Varying a nanobody against a Micrococcales helix-turn-helix protein

The target was a helix-turn-helix protein from Micrococcales: MQQAPNESDVIRPKWYRARSMRSLGVAVRDARETRGLTQDELADLISSSRPTLSRLERGASVSAETVLEALARCGYEMVVVPRGSQVTVS

The starting nanobody, numbered sequentially along its chain, was: QLQLVESGGGLVQAGGSLRLSCTASGSSEIMGWFRQGPGKEREFVASILVSRGTTYYVDSVKGRFTISRDNAKNTLYLQMNSLKSEDTAVYYCAAIPSERSAQYIHWGKGTRVTVSS

This is the structural model for those sequences.
């Protein structure tokens, strides 16, 4: 477990737009840190490794299963929409 | 909302032992202990993954502190042995709830531990 930066003032985003592996990695890192998980803890929860999580968060290639499992443990899911769609989350 | 209630803090001589307890009102995927010493930032002490039982410790407490959990009582423990003056702090129970809509670490109010030399 780790404290999120500025915990008293942080509001967890309702959604992330990830059009690249780099932006997906940033989203995963932000979601994990906001939830208070270390890379070791998240890796254990999804039966993966800390080096794999580190690669994902840097935007390196990992399996889609790893991405989906990591996001699920952080309380997020992926949605696929036509490119250019306007997205809102209630 | 997940509620966490700590107990077991107190005054103890260096070399002594204490056991902290934290009772949770709901389901958690991970629970842990943090501490804040005088003039210091709050720091991680130990955590346990509820379903798997995997534990993590900060290096300064390895071999002296043991985190454990009683699933039936929904209670987290920290057994603190070989206490040192640098272990003096307010100890906080922390939990990441299992509920999908709960988005933040939940914190207890803390219990004070004072280690005298």
């Amino acid at each position: 477990m780790q404290q999120a930066p500025n915990e008293s003032d942080v509001i967890r985003p309702k959604w992330y737009r990830a059009r690249s592996m780099r932006s997906l990695g940033v989203a995963v890192r932000d979601a994990r840190e906001t939830r208070g998980l270390t890379q070791d803890e998240l890796a254990d929860l999804i039966s993966s490794s800390r080096p794999t999580l580190s690669r994902l968060e840097r935007g390196a290639s990992v399996s889609a299963e790893t991405v989906l499992e990591a996001l699920a443990r952080c309380g997020y899911e992926m949605v696929v929409v036509p490119r250019g769609s306007q997205v809102t989350v209630s | 909302q997940l509620q966490l209630v700590e107990s077991g803090g107190g005054l103890v001589q260096a070399g002594g032992s204490l056991r902290l307890s934290c009772t949770a009102s709901g389901s958690s995927e991970i629970m842990g202990w943090f501490r804040q010493g005088p003039g210091k930032e709050r720091e991680f002490v130990a955590s346990i993954l509820v379903s798997r039982g995997t534990t993590y410790y900060v290096d300064s407490v390895k071999g002296r502190f043991t985190i454990s959990r009683d699933n039936a009582k929904n209670t987290l423990y920290l057994q603190m042995n070989s206490l040192k003056s640098e272990d003096t702090a307010v100890y906080y129970c922390a939990a990441i709830p299992s509920e999908r809509s709960a988005q933040y670490i939940h914190w207890g109010k803390g219990t004070r531990v004072t280690v005298s030399s």

All structures and outcomes here came from computational prediction, and none was measured.

The first candidate was Y56H/Y104Q/I105W. The binder's Tyr56 lay against target Asp40 and Glu41, its Tyr104 hydrogen-bonded to the backbone of Val10 and Arg12, and its Ile105 touched Met1 and Gly36. Together, the replacements decreased predicted affinity. No reliable binding pose emerged, and the loss could not be assigned to any one of them.

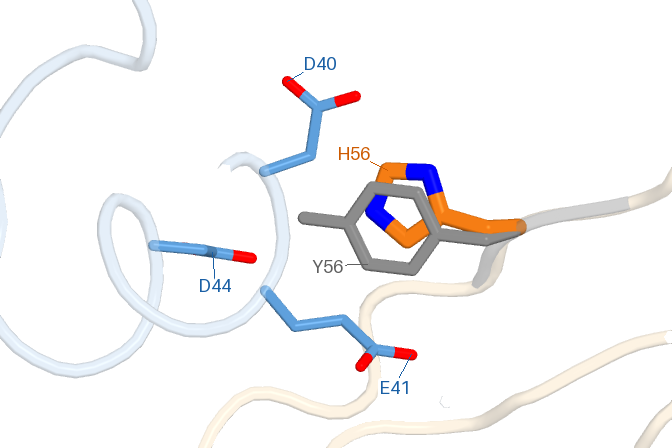
Y56H overlaid on the earlier pose, with the old side chain gray, the new one orange, and target Asp40, Glu41 and Asp44 blue. These views use one predicted model apiece and draw its polar contacts as dashes; the text counts only contacts that most of the models share.

R52K replaced an arginine that hydrogen-bonded to target Ser47 and the Asp44 backbone. It seemed to enhance modelled affinity, and this candidate became the current lead. Lysine kept the charge and the same contacts, while elsewhere some were lost, including the bond from binder Thr54 to target Asp44. The contacts did not explain the gain.

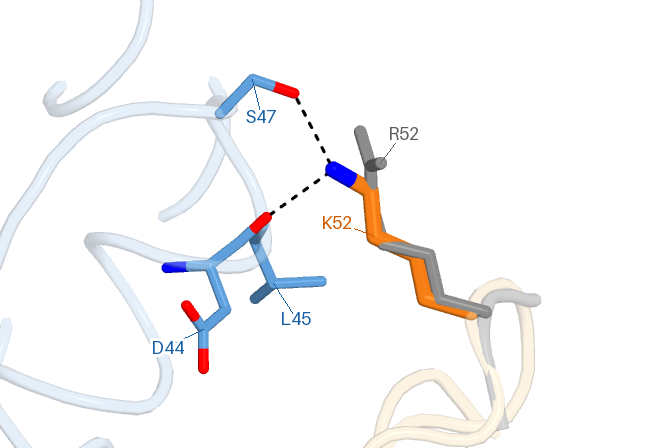
R52K beside target Asp44, Leu45 and Ser47.

Y56K changed the tyrosine that rested on target Asp40 and Glu41 and now hydrogen-bonded to Asp44. The resulting binder was predicted to grip far less firmly than the current lead. It could not be placed with confidence. Lysine might seem suited to this acidic patch, but the broad ring probably mattered more than an opposite charge.

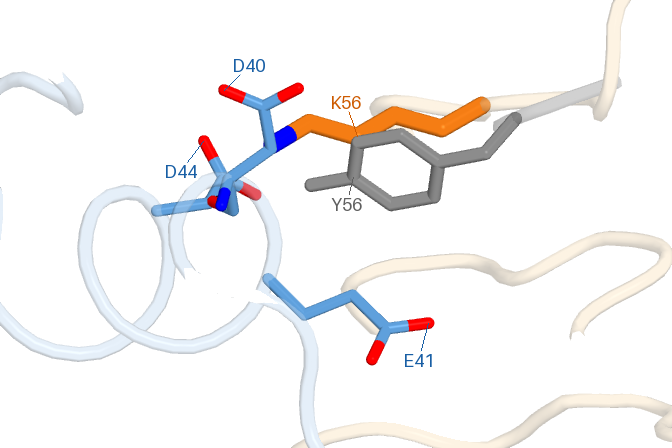
Y56K with target Asp40, Glu41 and Asp44.

A94M enlarged an alanine that touched target Met1. The change sharply decreased computed affinity and left no dependable pose. There was probably too little room for a long side chain here.

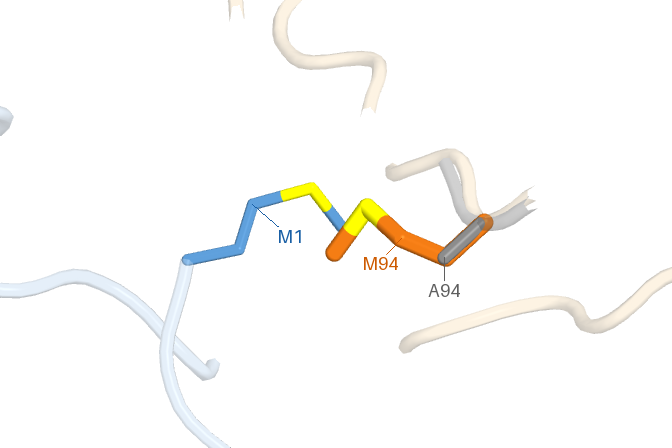
A94M overlaid on the earlier pose, near target Met1.

S47G removed the side chain of binder Ser47, which contacted target Met1 and hydrogen-bonded to Glu41. It appeared to diminish predicted affinity greatly. The binding arrangement was uncertain, but glycine has no hydroxyl to offer Glu41, a plausible reason for the loss.

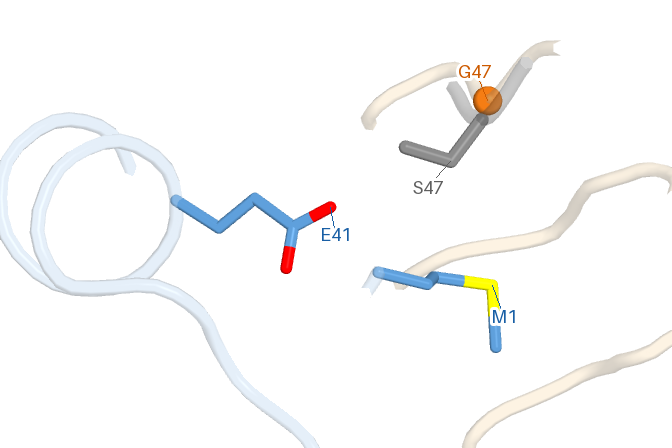
S47G with target Met1 and Glu41.

T54N replaced a threonine that by now only grazed target Asp44. It yielded a binder expected to grip more firmly, and joined R52K in the current lead. Asn54 rested against Asp44 and hydrogen-bonded to it, suggesting that the longer amide reached the carboxylate more easily than threonine's hydroxyl had.

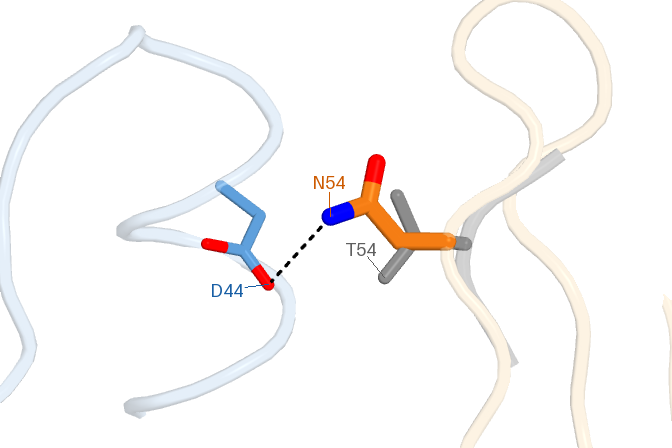
T54N beside target Asp44.

Next came I30V/R100Y/Q103F. Binder Ile30 touched target Met1 and Glu41, Arg100 touched target Gly75 and bonded through its backbone to Arg12, and Gln103 leaned on that same arginine. The combination increased predicted affinity, and all three replacements were carried forward.

Val30 retained only the Met1 contact. Tyr100 kept its predecessor's contacts, added one with target Arg35, and hydrogen-bonded to the Ala72 backbone. Phe103 spread across target Val10, Arg12 and Thr34. The rings may have helped by covering more surface, outweighing binder Arg42's lost hydrogen bonds to target Gln3, but no single replacement could be credited.

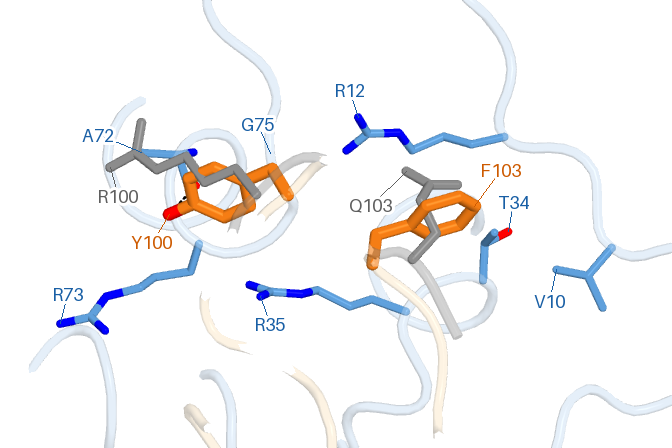
R100Y and Q103F among target Val10, Arg12, Thr34, Arg35, Ala72 and Gly75.

I96T altered an isoleucine nestled against target Met1, Arg35, Gly36 and Leu37. It seemed to diminish modelled affinity severely. Thr96 merely brushed Met1, Arg35 and Leu37, and binder Tyr100 lost its bond to target Ala72. The smaller, more polar side chain apparently left this site underfilled.

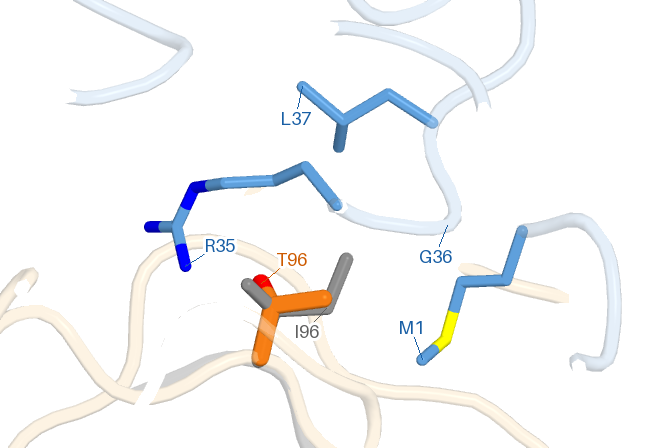
I96T with target Met1, Arg35, Gly36 and Leu37.

S47E/L49K/A94K introduced three charges. Binder Ser47 and Ala94 had touched target Met1, the serine also bonding to Glu41, while Leu49 lay across target Glu41, Asp44 and Leu45. The predicted grip was much weaker than the current lead's, with no trustworthy pose. Crowding around Met1 or repulsion between the new glutamate and Glu41 could have contributed.

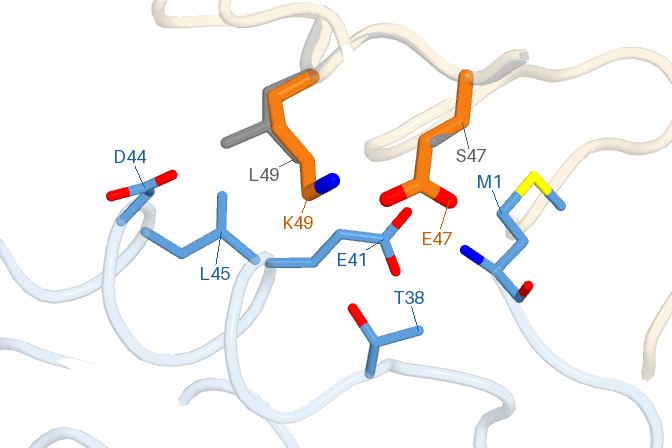
L49K and S47E overlaid on the earlier pose, near target Met1, Glu41, Asp44 and Leu45.

I96D returned to the isoleucine between target Met1 and the loop from Arg35 to Leu37. This change greatly decreased computed affinity, and the complex could not be modelled reliably. Despite the nearby arginine, burying a carboxylate against methionine and leucine was probably costly.

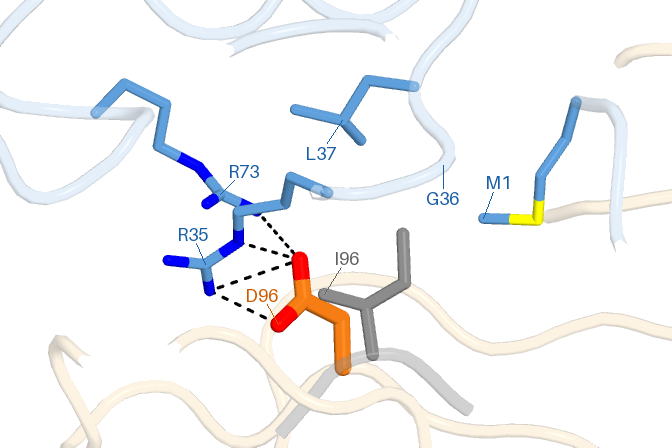
I96D with target Met1, Arg35, Gly36, Leu37 and Arg73.

F103Y added a hydroxyl to the ring covering target Val10, Arg12 and Thr34. It appeared to diminish predicted affinity. Tyr103 kept only the Arg12 contact, perhaps because accommodating the hydroxyl shifted the ring away from the other two.

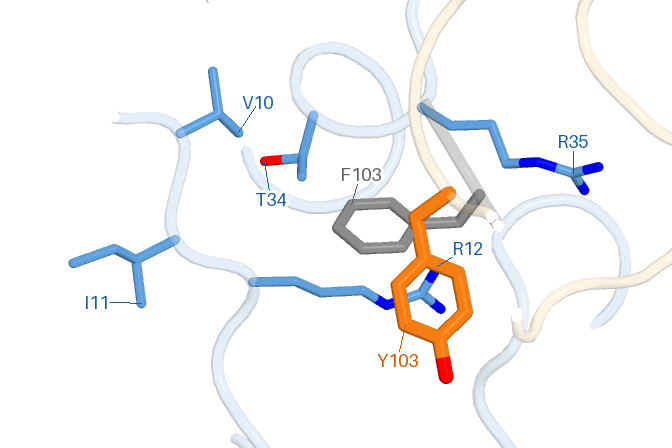
F103Y near target Val10, Arg12 and Thr34.

E29Y replaced a glutamate that formed salt bridges with target Arg35 and Arg73 and touched Leu45. This binder was expected to hold far less firmly than the current lead. Its pose was unresolved, but a neutral ring cannot form those salt bridges, which likely accounted for the drop.

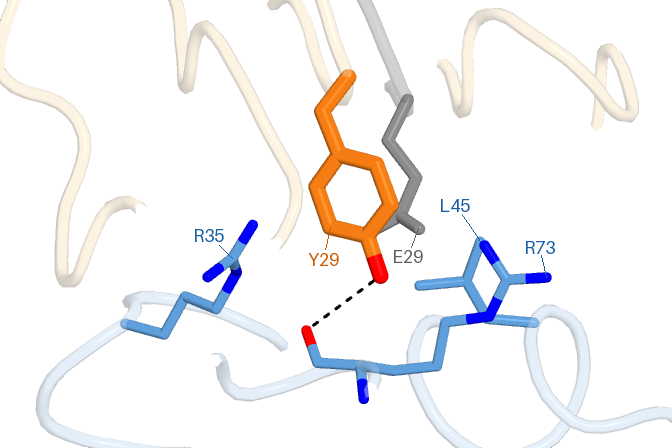
E29Y with target Arg35, Leu45 and Arg73.

V30I/A95R/Y104I changed a valine resting on target Met1, an alanine just brushing it, and a tyrosine now skimming target Val10, Thr34 and Arg35. The set decreased predicted affinity steeply. Ile30 added contacts with target Leu37 and Glu41, Ile104 met target Glu7, and Arg95 hardly engaged Met1. Meanwhile, binder Tyr100, Phe103 and Ile105 lost their respective interactions with target Ala72, Thr34 and Met1. The bulky arginine may have disturbed that binder loop, though it was not tested alone.

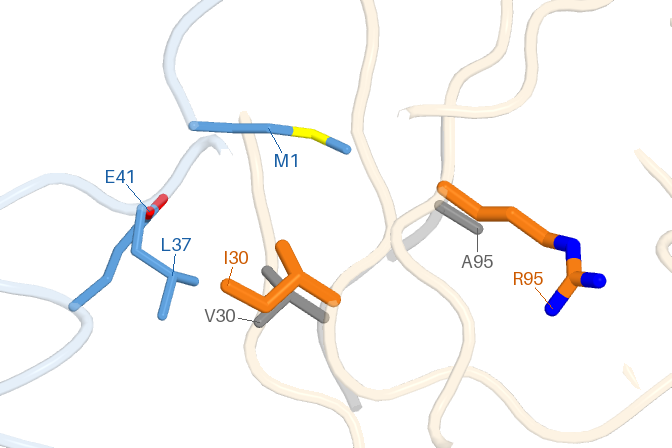
V30I and A95R near target Met1, Leu37 and Glu41.

K52R/A94V/I96Y involved the lysine contacting target Leu45 and Ser47, the alanine on target Met1, and the isoleucine spanning Met1 and the Arg35 loop. It seemed to diminish modelled affinity greatly and gave no convincing pose. Added bulk near Met1 was a plausible cause, although arginine at binder position 52 had also fared worse than lysine earlier.

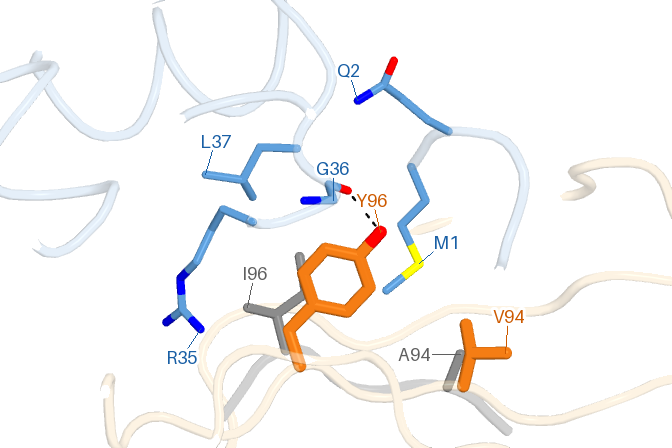
I96Y and A94V with target Met1, Gln2, Arg35, Gly36 and Leu37.

I96Y alone put a ring where isoleucine touched target Met1, Arg35, Gly36 and Leu37. The computed grip was far weaker than the current lead's. Tyr96 held only Arg35 and Leu37, and binder Tyr56, Phe103 and Ile105 also lost contacts. The ring probably fitted poorly enough to unsettle the wider interface.

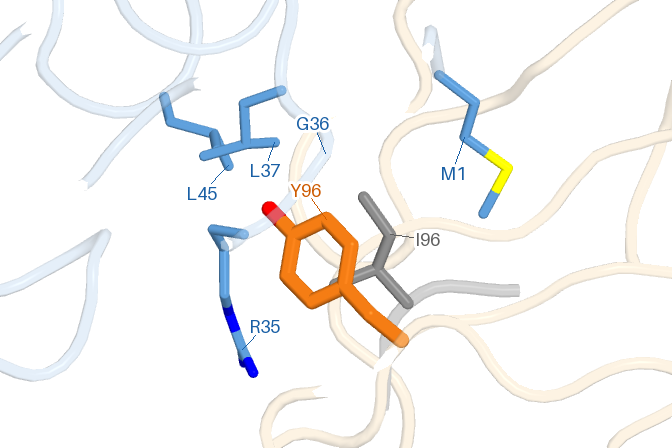
I96Y beside target Met1, Arg35, Gly36, Leu37 and Leu45.

N54Y exchanged the asparagine hydrogen-bonded to target Asp44. The change decreased predicted affinity. Tyr54 still touched Asp44 but made no hydrogen bond, a loss apparently not offset by binder Arg42 regaining a backbone bond to target Gln3.

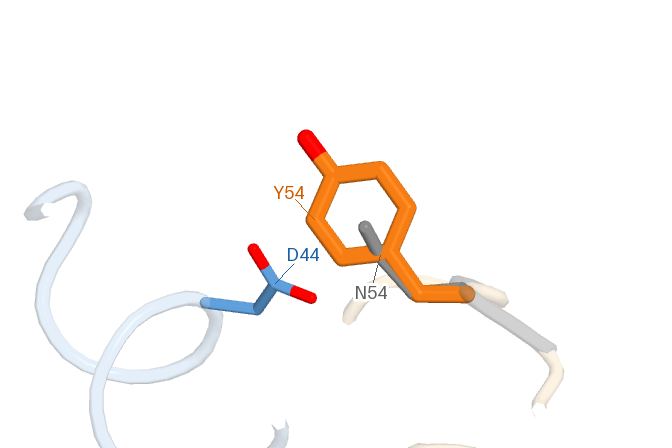
N54Y beside target Asp44.

M31Y/A94E/A95Y changed three binder residues around target Met1, which Ala94 contacted directly and Met31 and Ala95 only faintly. It appeared to diminish computed affinity drastically. Without a credible pose the cause remained uncertain, but two rings and a charge may have overcrowded the site or disturbed the nanobody's fold.

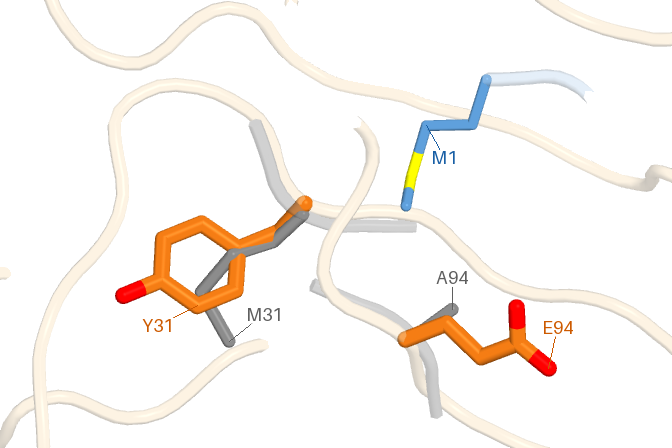
A94E and M31Y overlaid on the earlier pose, near target Met1.

The best design overall carried I30V/R52K/T54N/R100Y/Q103F. It had a confidently modelled interface and was predicted to bind far better than the start.

Its sequence was: QLQLVESGGGLVQAGGSLRLSCTASGSSEVMGWFRQGPGKEREFVASILVSKGNTYYVDSVKGRFTISRDNAKNTLYLQMNSLKSEDTAVYYCAAIPSEYSAFYIHWGKGTRVTVSS

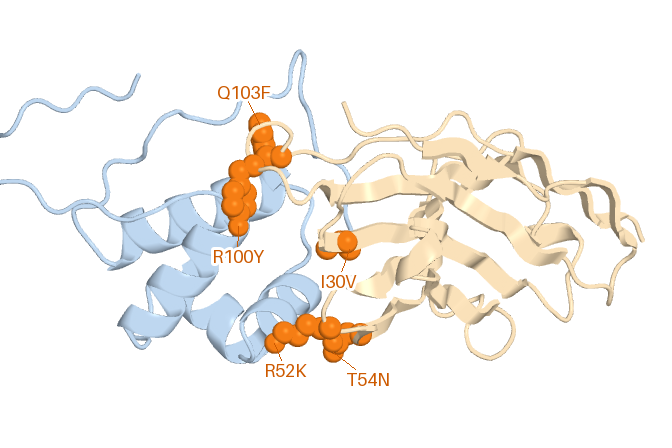
The final complex, with the target pale blue, the binder pale orange, and side chains that differ from the start as orange spheres.

The predictions favored a binder that fitted closely around target Met1, using Val30, Phe34, Ser47, Ala94, Ile96 and Ile105. Binder position 94 did best small, and position 47 with a serine able to bond to target Glu41. At position 96, branched, nonpolar isoleucine far outperformed polar, acidic and aromatic alternatives.

Along the target's acidic helix, they favored the binder's Tyr56 ring on Asp40 and Glu41, a hydrogen bond donor such as Asn54 facing Asp44, and lysine over arginine at position 52. Elsewhere they preferred acidic Glu29 opposite target Arg35 and Arg73, and phenylalanine over tyrosine at binder position 103. Val30 and Tyr100 were supported only as part of a combination. The changes to avoid, by these predictions, were adding bulk or charge around target Met1, giving up the salt bridges, and trading the binder's Tyr56 ring for a positive charge.